The starting design is an antibody Fv against Escherichia coli acyl carrier protein.

Target sequence: MVNREIVMDYILSCFQDLVENGVEIKPDSDLVNDLGLESIKVMDLLMMLEDRFDISIPINILLDVKTPAQLMETLLPWLENK

Starting design: VH: EVKLLESGGGLVQPGGSLKLSCAASGFTFGDSIMNWVRQAPGKGLEWIGEIRVKSGRINYTPSLKDKFIISRDNAKNTLYLQMIKVRSEDTALYYCVRHQFPSSPHLSWGQGTLVTVSA VL: QAVVTQESALTTSPGETVTLTCRSSTGAVTDFNLPNWVQEKPDHLFTGLIGGTSNRAPGVPARFSGSLIGDKAALTITGAQTEDEAIYFCALRYNHVWVFGGGTKLTVL

Predicted structure:
Amino acid sequence: MVNREIVMDYILSCFQDLVENGVEIKPDSDLVNDLGLESIKVMDLLMMLEDRFDISIPINILLDVKTPAQLMETLLPWLENK
Amino acid sequence: EVKLLESGGGLVQPGGSLKLSCAASGFTFGDSIMNWVRQAPGKGLEWIGEIRVKSGRINYTPSLKDKFIISRDNAKNTLYLQMIKVRSEDTALYYCVRHQFPSSPHLSWGQGTLVTVSA
Amino acid sequence: QAVVTQESALTTSPGETVTLTCRSSTGAVTDFNLPNWVQEKPDHLFTGLIGGTSNRAPGVPARFSGSLIGDKAALTITGAQTEDEAIYFCALRYNHVWVFGGGTKLTVL
């Protein structure tokens, strides 16, 4: 069983590494309006997630995600089926 | 500052084996994707493969997959390249390369170690 | 296997602006290819200049910039200097594999 808290904590840390200091990122933060998911940041995020969880995920599943909580829910099938 | 120092190169006969090392300092080695790249005389650069950070997954250029084994020892800050059944076309400078990820995905390079395959 | 193509040689003069390009056989180069630029100087001294399209490595002079122009990655040297005479390689990432271009020999006269 995948530990959802560990997954969420890592996701939040990834976004914290990708944004300017001083911006608090919560599970419901608006990634479009606050972070502006540029292509290079999305690629960085993909590589961090693939490495941490030893999975291969298509970039397209990240393009519709608007919050860290949505990202976690989108990733769960890939984490459970690896 | 990032420092990468390759060693273990030298003369080896065709069919032989050789293990190269790369000593790393100036960064958290265990948090970096590490790579091997080679340059044969008069040729361009050829990426050999990478070893991932947390998963330890190793990805190779497909045509080179059975020629090399990449490994790392994070306690020693050392990256390794095991060369298997070398051939004359494996004569090259072999470089240790760090992929600085995720903040700035540029490549940091070592100075190279020369492997010469000669009968 | 993808092929990455660069100009074989370019000549510029001190103070001029020069742009090197990097083309992918698979289609347009995007940020997802993580375009990287590497400088080779004698004797086989490699320095990473640009990663992720446009991110300058620490200590790299501001005259070096990276971008996407049309379907290609580009390295622009604004105000070239004589010490910029070198071979410049680009690298593109395809899934989990890096592919280098053949390198561009830049001459500064």

Numbering is sequential along each chain. Every structure and outcome here is a computed view of the interface, not a laboratory measurement.

Heavy-chain residues 52–55, in CDR-H2, gather around target D51, with heavy-chain R52 forming a salt bridge to it. Heavy-chain R57 pairs with target D54. In CDR-H3, heavy-chain F101 lies against target D44, M47 and M48. Light-chain D31, F32 and L34 cover the region around target S39, I40 and M43.

## Trial 1

After heavy-chain R52H + light-chain R93V, the binder is predicted to lose affinity relative to the starting design. Both arginines contact target M47 beforehand, and a shorter, mostly neutral histidine is unlikely to keep the bridge to target D51. The variant has no reliable pose to confirm this.

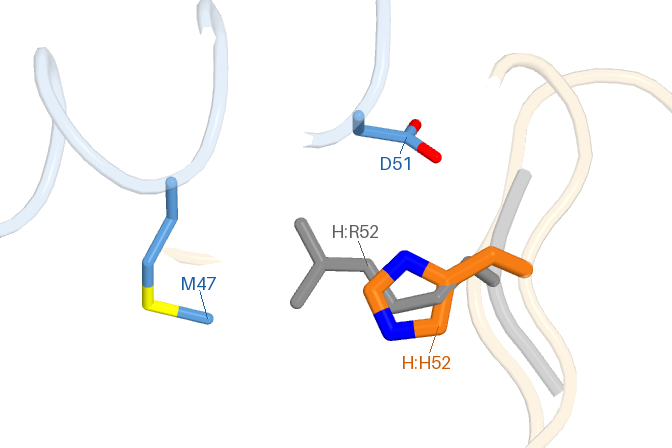
Heavy-chain R52H overlaid on the earlier pose, with the old side chain gray, the new one orange, and target M47 and D51 blue. Only one of the repeated predictions is pictured each time, with dashes for its possible hydrogen bonds; the text follows the consensus of the predictions, so the two can differ.

## Trial 2

Adding heavy-chain R57T + heavy-chain P102K + light-chain G52S should make binding far weaker. Threonine cannot replace the salt bridge to target D54, and lysine displaces a rigid proline from against target D44. The variant's placement is uncertain, so the cause is too.

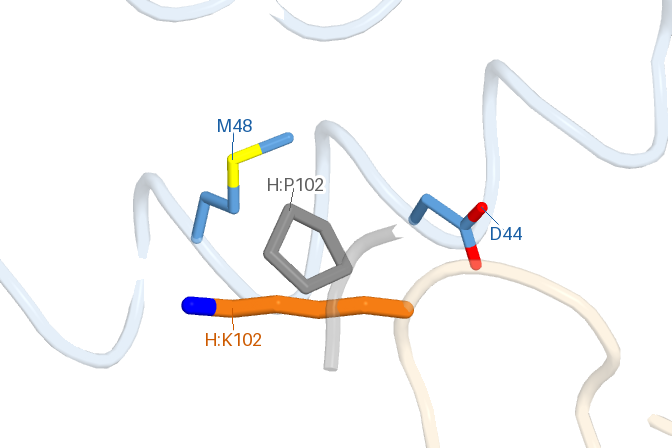
Heavy-chain P102K beside target D44 and M48.

## Trial 3

For the heavy-chain V53M + heavy-chain S55N + light-chain D31I variant, predicted binding strength shrinks sharply. The serine hydrogen-bonds to target D51 through both backbone and side chain. Larger residues may crowd this turn, though no dependable pose emerges.

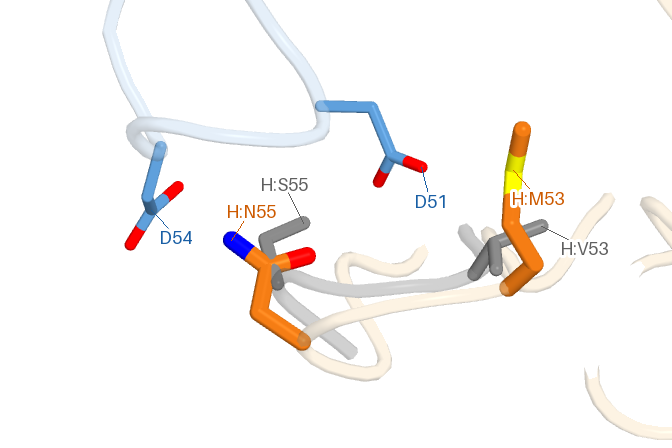
Heavy-chain S55N + V53M overlaid on the earlier pose, near target D51 and D54.

## Trial 4

After light-chain D31L + N55I, a large loss in affinity is expected. The aspartate rests against target S39 and I40, while the asparagine has no lasting contact. Both become hydrophobic, but without a settled pose the contacts leave the loss unexplained.

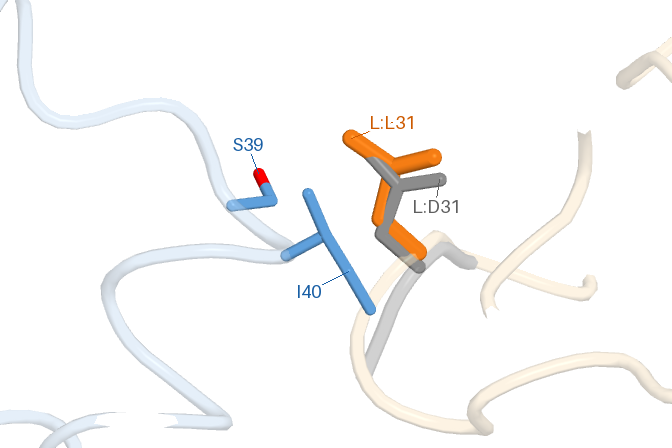
Light-chain D31L overlaid on the earlier pose, near target S39 and I40.

## Trial 5

Adding heavy-chain R52F + V53P + F101R should make binding tighter. The new phenylalanine trades a salt bridge for packing against target M47, E50 and D51, and the proline rests on target D51. The new arginine bridges to target D17, plausibly suiting this acidic patch, although no edit is isolated. Heavy-chain R57 also gains a hydrogen bond to the target I55 backbone. This becomes the working design.

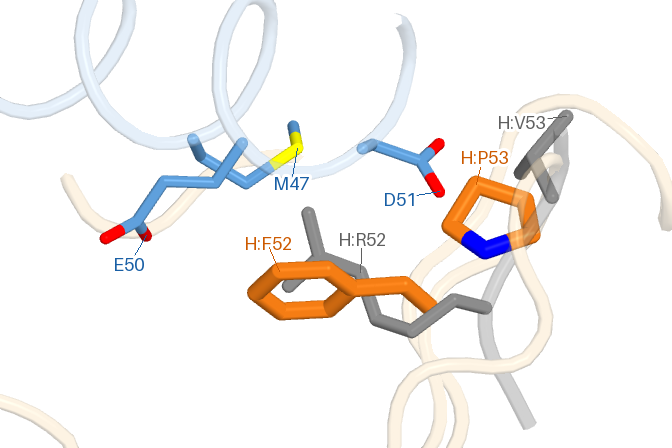
Heavy-chain R52F + V53P beside target M47, E50 and D51.

## Trial 6

For the heavy-chain F52K + heavy-chain R101G + light-chain H96K variant, modelled binding strength falls steeply. The edits remove the aromatic packing, the bridge to target D17 and the histidine that hydrogen-bonds to target E50. Whether either lysine finds a partner is unknown, as the pose is unresolved.

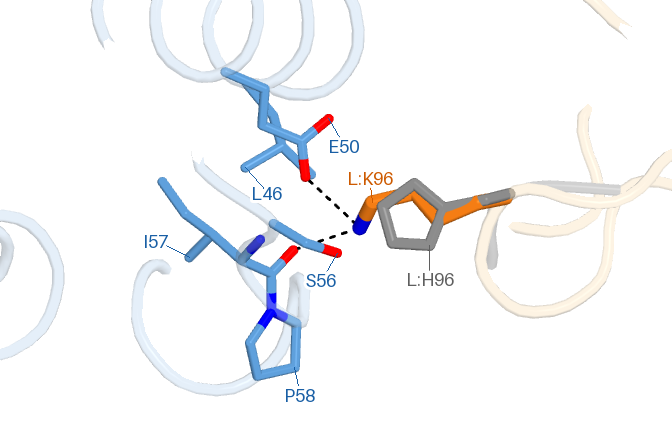
Light-chain H96K beside target L46, E50, S56, I57 and P58.

## Trial 7

After heavy-chain F52R + R101G, the binder is predicted to lose affinity relative to the working design. The restored arginine bridges to target E50, but glycine cannot reach target D17 and only grazes D44. Heavy-chain R57 also loses its bond to target I55. The new bridge apparently does not compensate.

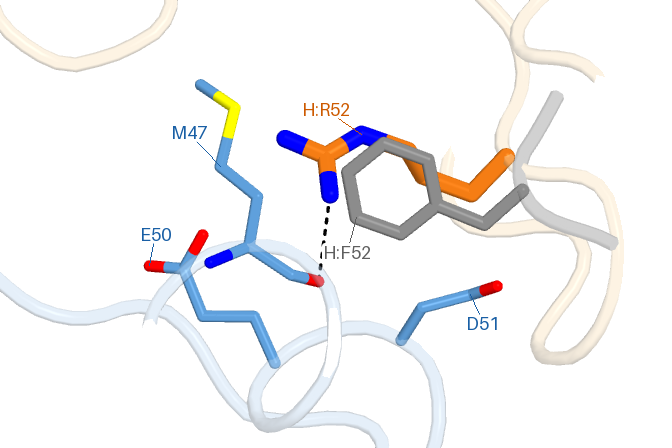
Heavy-chain F52R beside target M47, E50 and D51.

## Trial 8

Adding heavy-chain R101H + light-chain G52L should weaken binding. Leucine gains packing against target I40, but histidine makes no persistent contact where arginine bridges to target D17. Heavy-chain S103 also loses its hydrogen bond to target D44, suggesting that the arginine helps seat CDR-H3.

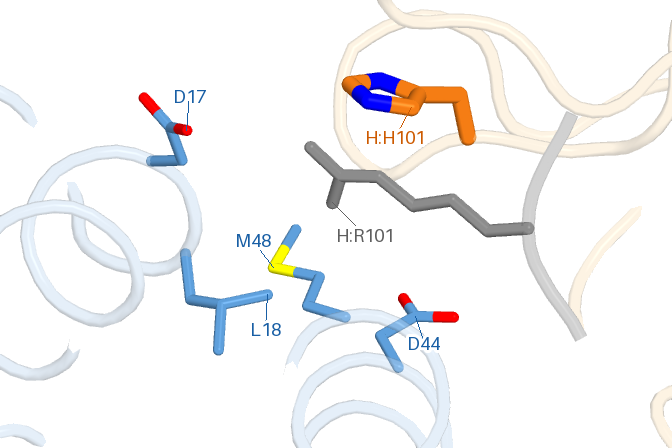
Heavy-chain R101H beside target D17, L18, D44 and M48.

## Trial 9

For the heavy-chain F52R + P53V + R101G variant, computed binding strength shrinks. The restored arginine pairs with target E50 and D51, yet the bridge to target D17 disappears and the binder shifts. Heavy-chain K54 and S55 lose backbone hydrogen bonds to target D51, and heavy-chain I33 leaves target M47. These losses seem to outweigh the added charge pairing.

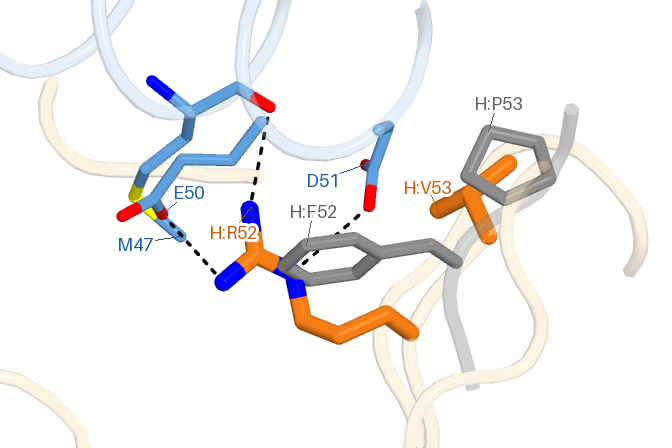
Heavy-chain F52R + P53V beside target M47, E50 and D51.

## Trial 10

After heavy-chain K54A + light-chain H96R, the binder is expected to gain affinity. Alanine keeps the lysine's backbone hydrogen bond and packing with target D51. Arginine turns a hydrogen bond with target E50 into a salt bridge and reaches the target I57 backbone. Its length and charge may help, though the edits are not tested separately. Both join the working design.

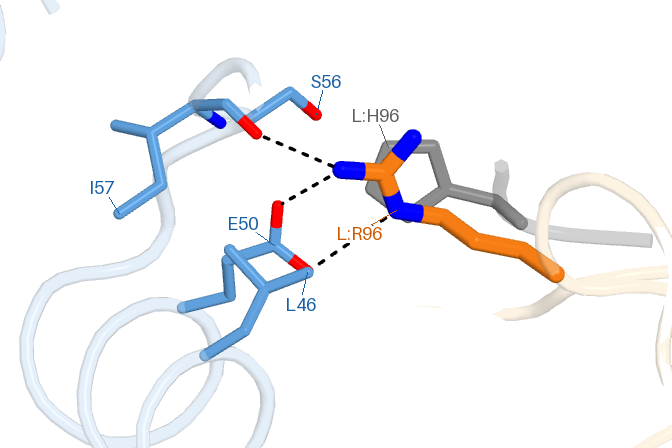
Light-chain H96R beside target L46, E50, S56 and I57.

## Trial 11

Adding heavy-chain P53H + light-chain D31H should make binding weaker. The heavy-chain histidine hydrogen-bonds to target D51 where proline packs, and the light-chain one retains contact with target I40. These contacts do not explain the decline; losing proline's rigidity might.

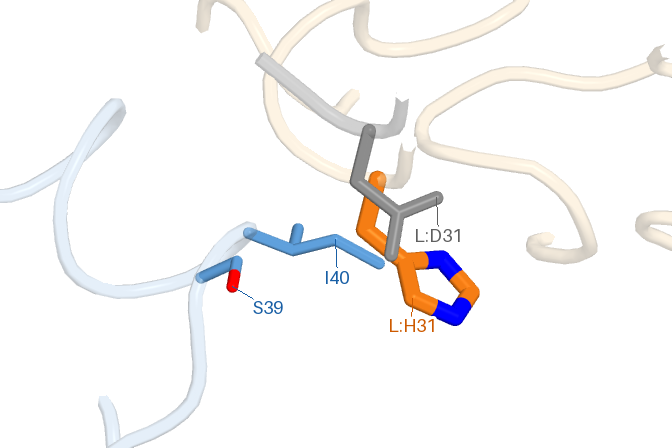
Light-chain D31H beside target S39 and I40.

## Trial 12

For the heavy-chain I33H + light-chain R96M variant, predicted binding strength drops greatly. Methionine cannot reproduce arginine's bonds to target E50 and I57, and histidine is a more polar neighbour for target M47 than isoleucine. Either could matter, and the variant cannot be placed reliably.

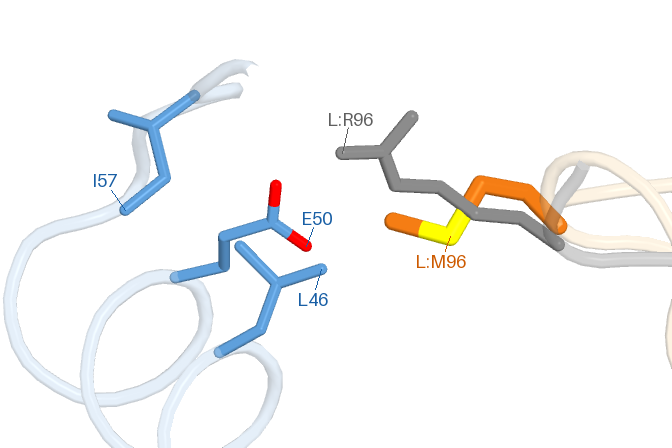
Light-chain R96M overlaid on the earlier pose, near target L46, E50 and I57.

## Trial 13

After heavy-chain R101E + light-chain F32K, the binder is predicted to show a large loss in affinity. No trustworthy pose results, but glutamate would probably repel target D17 and D44. Lysine also brings charge where the aromatic ring lies against target S39, M43 and L63.

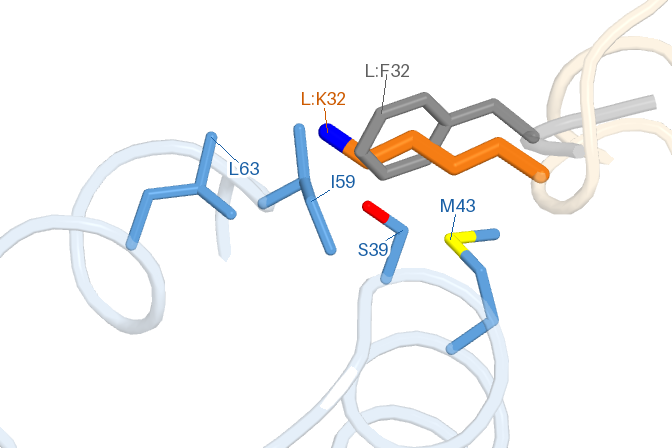
Light-chain F32K overlaid on the earlier pose, near target S39, M43, I59 and L63.

## Trial 14

Adding heavy-chain P53F + G56I should loosen binding. Both new residues merely brush target D51, so proline's packing goes unreplaced, and heavy-chain R57 stops packing against target I55. The turn may depend on the backbone shapes that proline and glycine favor.

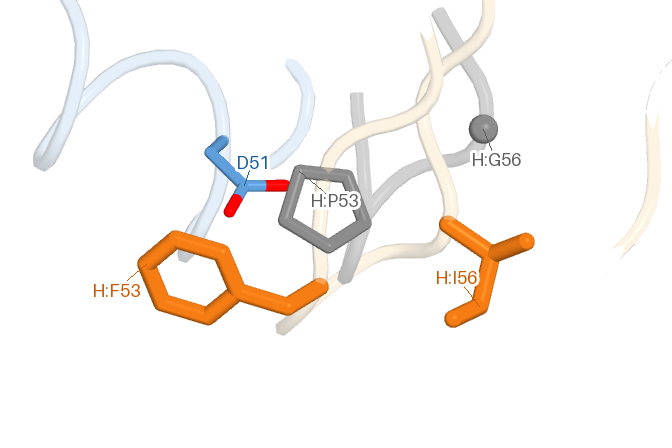
Heavy-chain P53F + G56I beside target D51.

## Trial 15

For the heavy-chain I33W + Q100G variant, modelled binding strength grows. Tryptophan keeps isoleucine's contact with target M47, while glycine gives up a marginal one. Heavy-chain F52 exchanges packing on target M47 for E50, and heavy-chain A54 loses packing on target D51. The broad ring may cover the methionine better, perhaps with glycine making room. Both edits enter the working design.

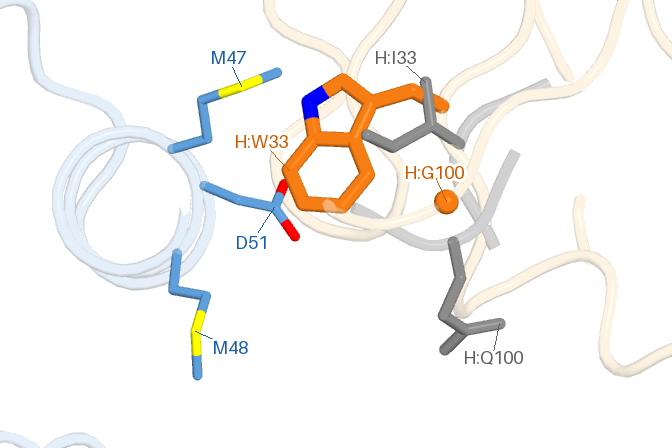
Heavy-chain I33W + Q100G beside target M47, M48 and D51.

## Trial 16

After heavy-chain R101F + light-chain D31V, affinity is expected to fall far below that of the working design. Valine preserves the contacts with target S39 and I40. Phenylalanine still meets target M48 but forfeits the bridges to target D17 and D44. Heavy-chain S103 loses its hydrogen bonds to target D44 and heavy-chain P102 leaves target M47, suggesting that CDR-H3 loosens.

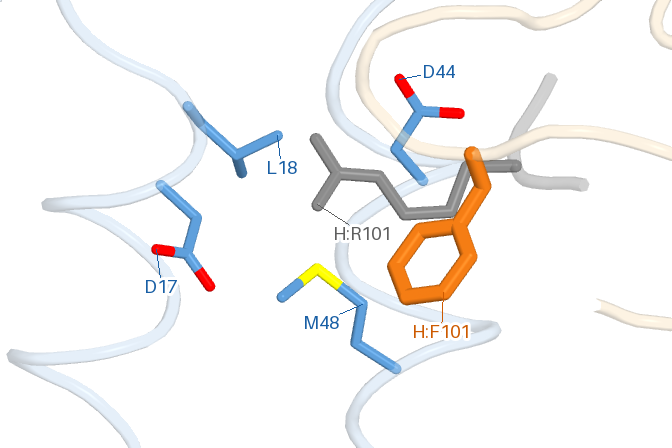
Heavy-chain R101F beside target D17, L18, D44 and M48.

## What the target wants

The best design carries heavy-chain I33W + R52F + V53P + K54A + Q100G + F101R and light-chain H96R. It is predicted to bind far more tightly than the start, with a confidently modelled interface.

Final design: VH: EVKLLESGGGLVQPGGSLKLSCAASGFTFGDSWMNWVRQAPGKGLEWIGEIFPASGRINYTPSLKDKFIISRDNAKNTLYLQMIKVRSEDTALYYCVRHGRPSSPHLSWGQGTLVTVSA VL: QAVVTQESALTTSPGETVTLTCRSSTGAVTDFNLPNWVQEKPDHLFTGLIGGTSNRAPGVPARFSGSLIGDKAALTITGAQTEDEAIYFCALRYNRVWVFGGGTKLTVL

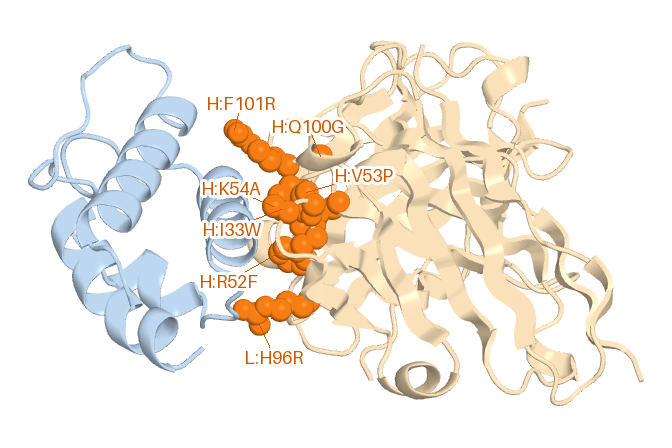
The final complex, with the target pale blue, the binder pale orange and the changed side chains as orange spheres.

The predictions favor arginines at the target's acidic patches: heavy-chain R101 at target D17 and D44, heavy-chain R57 at target D54, and light-chain R96 at target E50. They favor aromatic cover for the methionines, with heavy-chain W33 on target M47 and light-chain F32 on target M43. Around target D51, they favor heavy-chain F52 followed by the compact heavy-chain P53, A54 and S55, the last two supplying hydrogen bonds. Heavy-chain S103 offers a similar small polar partner to target D44.

The predictions argue against replacing those arginines, crowding the CDR-H2 turn, or putting polar side chains against the methionines. Extra positive charge at heavy-chain 52 does not rescue the loss of heavy-chain R101, and every variant replacing light-chain D31 fares worse. Since all edits come in combinations, each single-position preference remains an inference.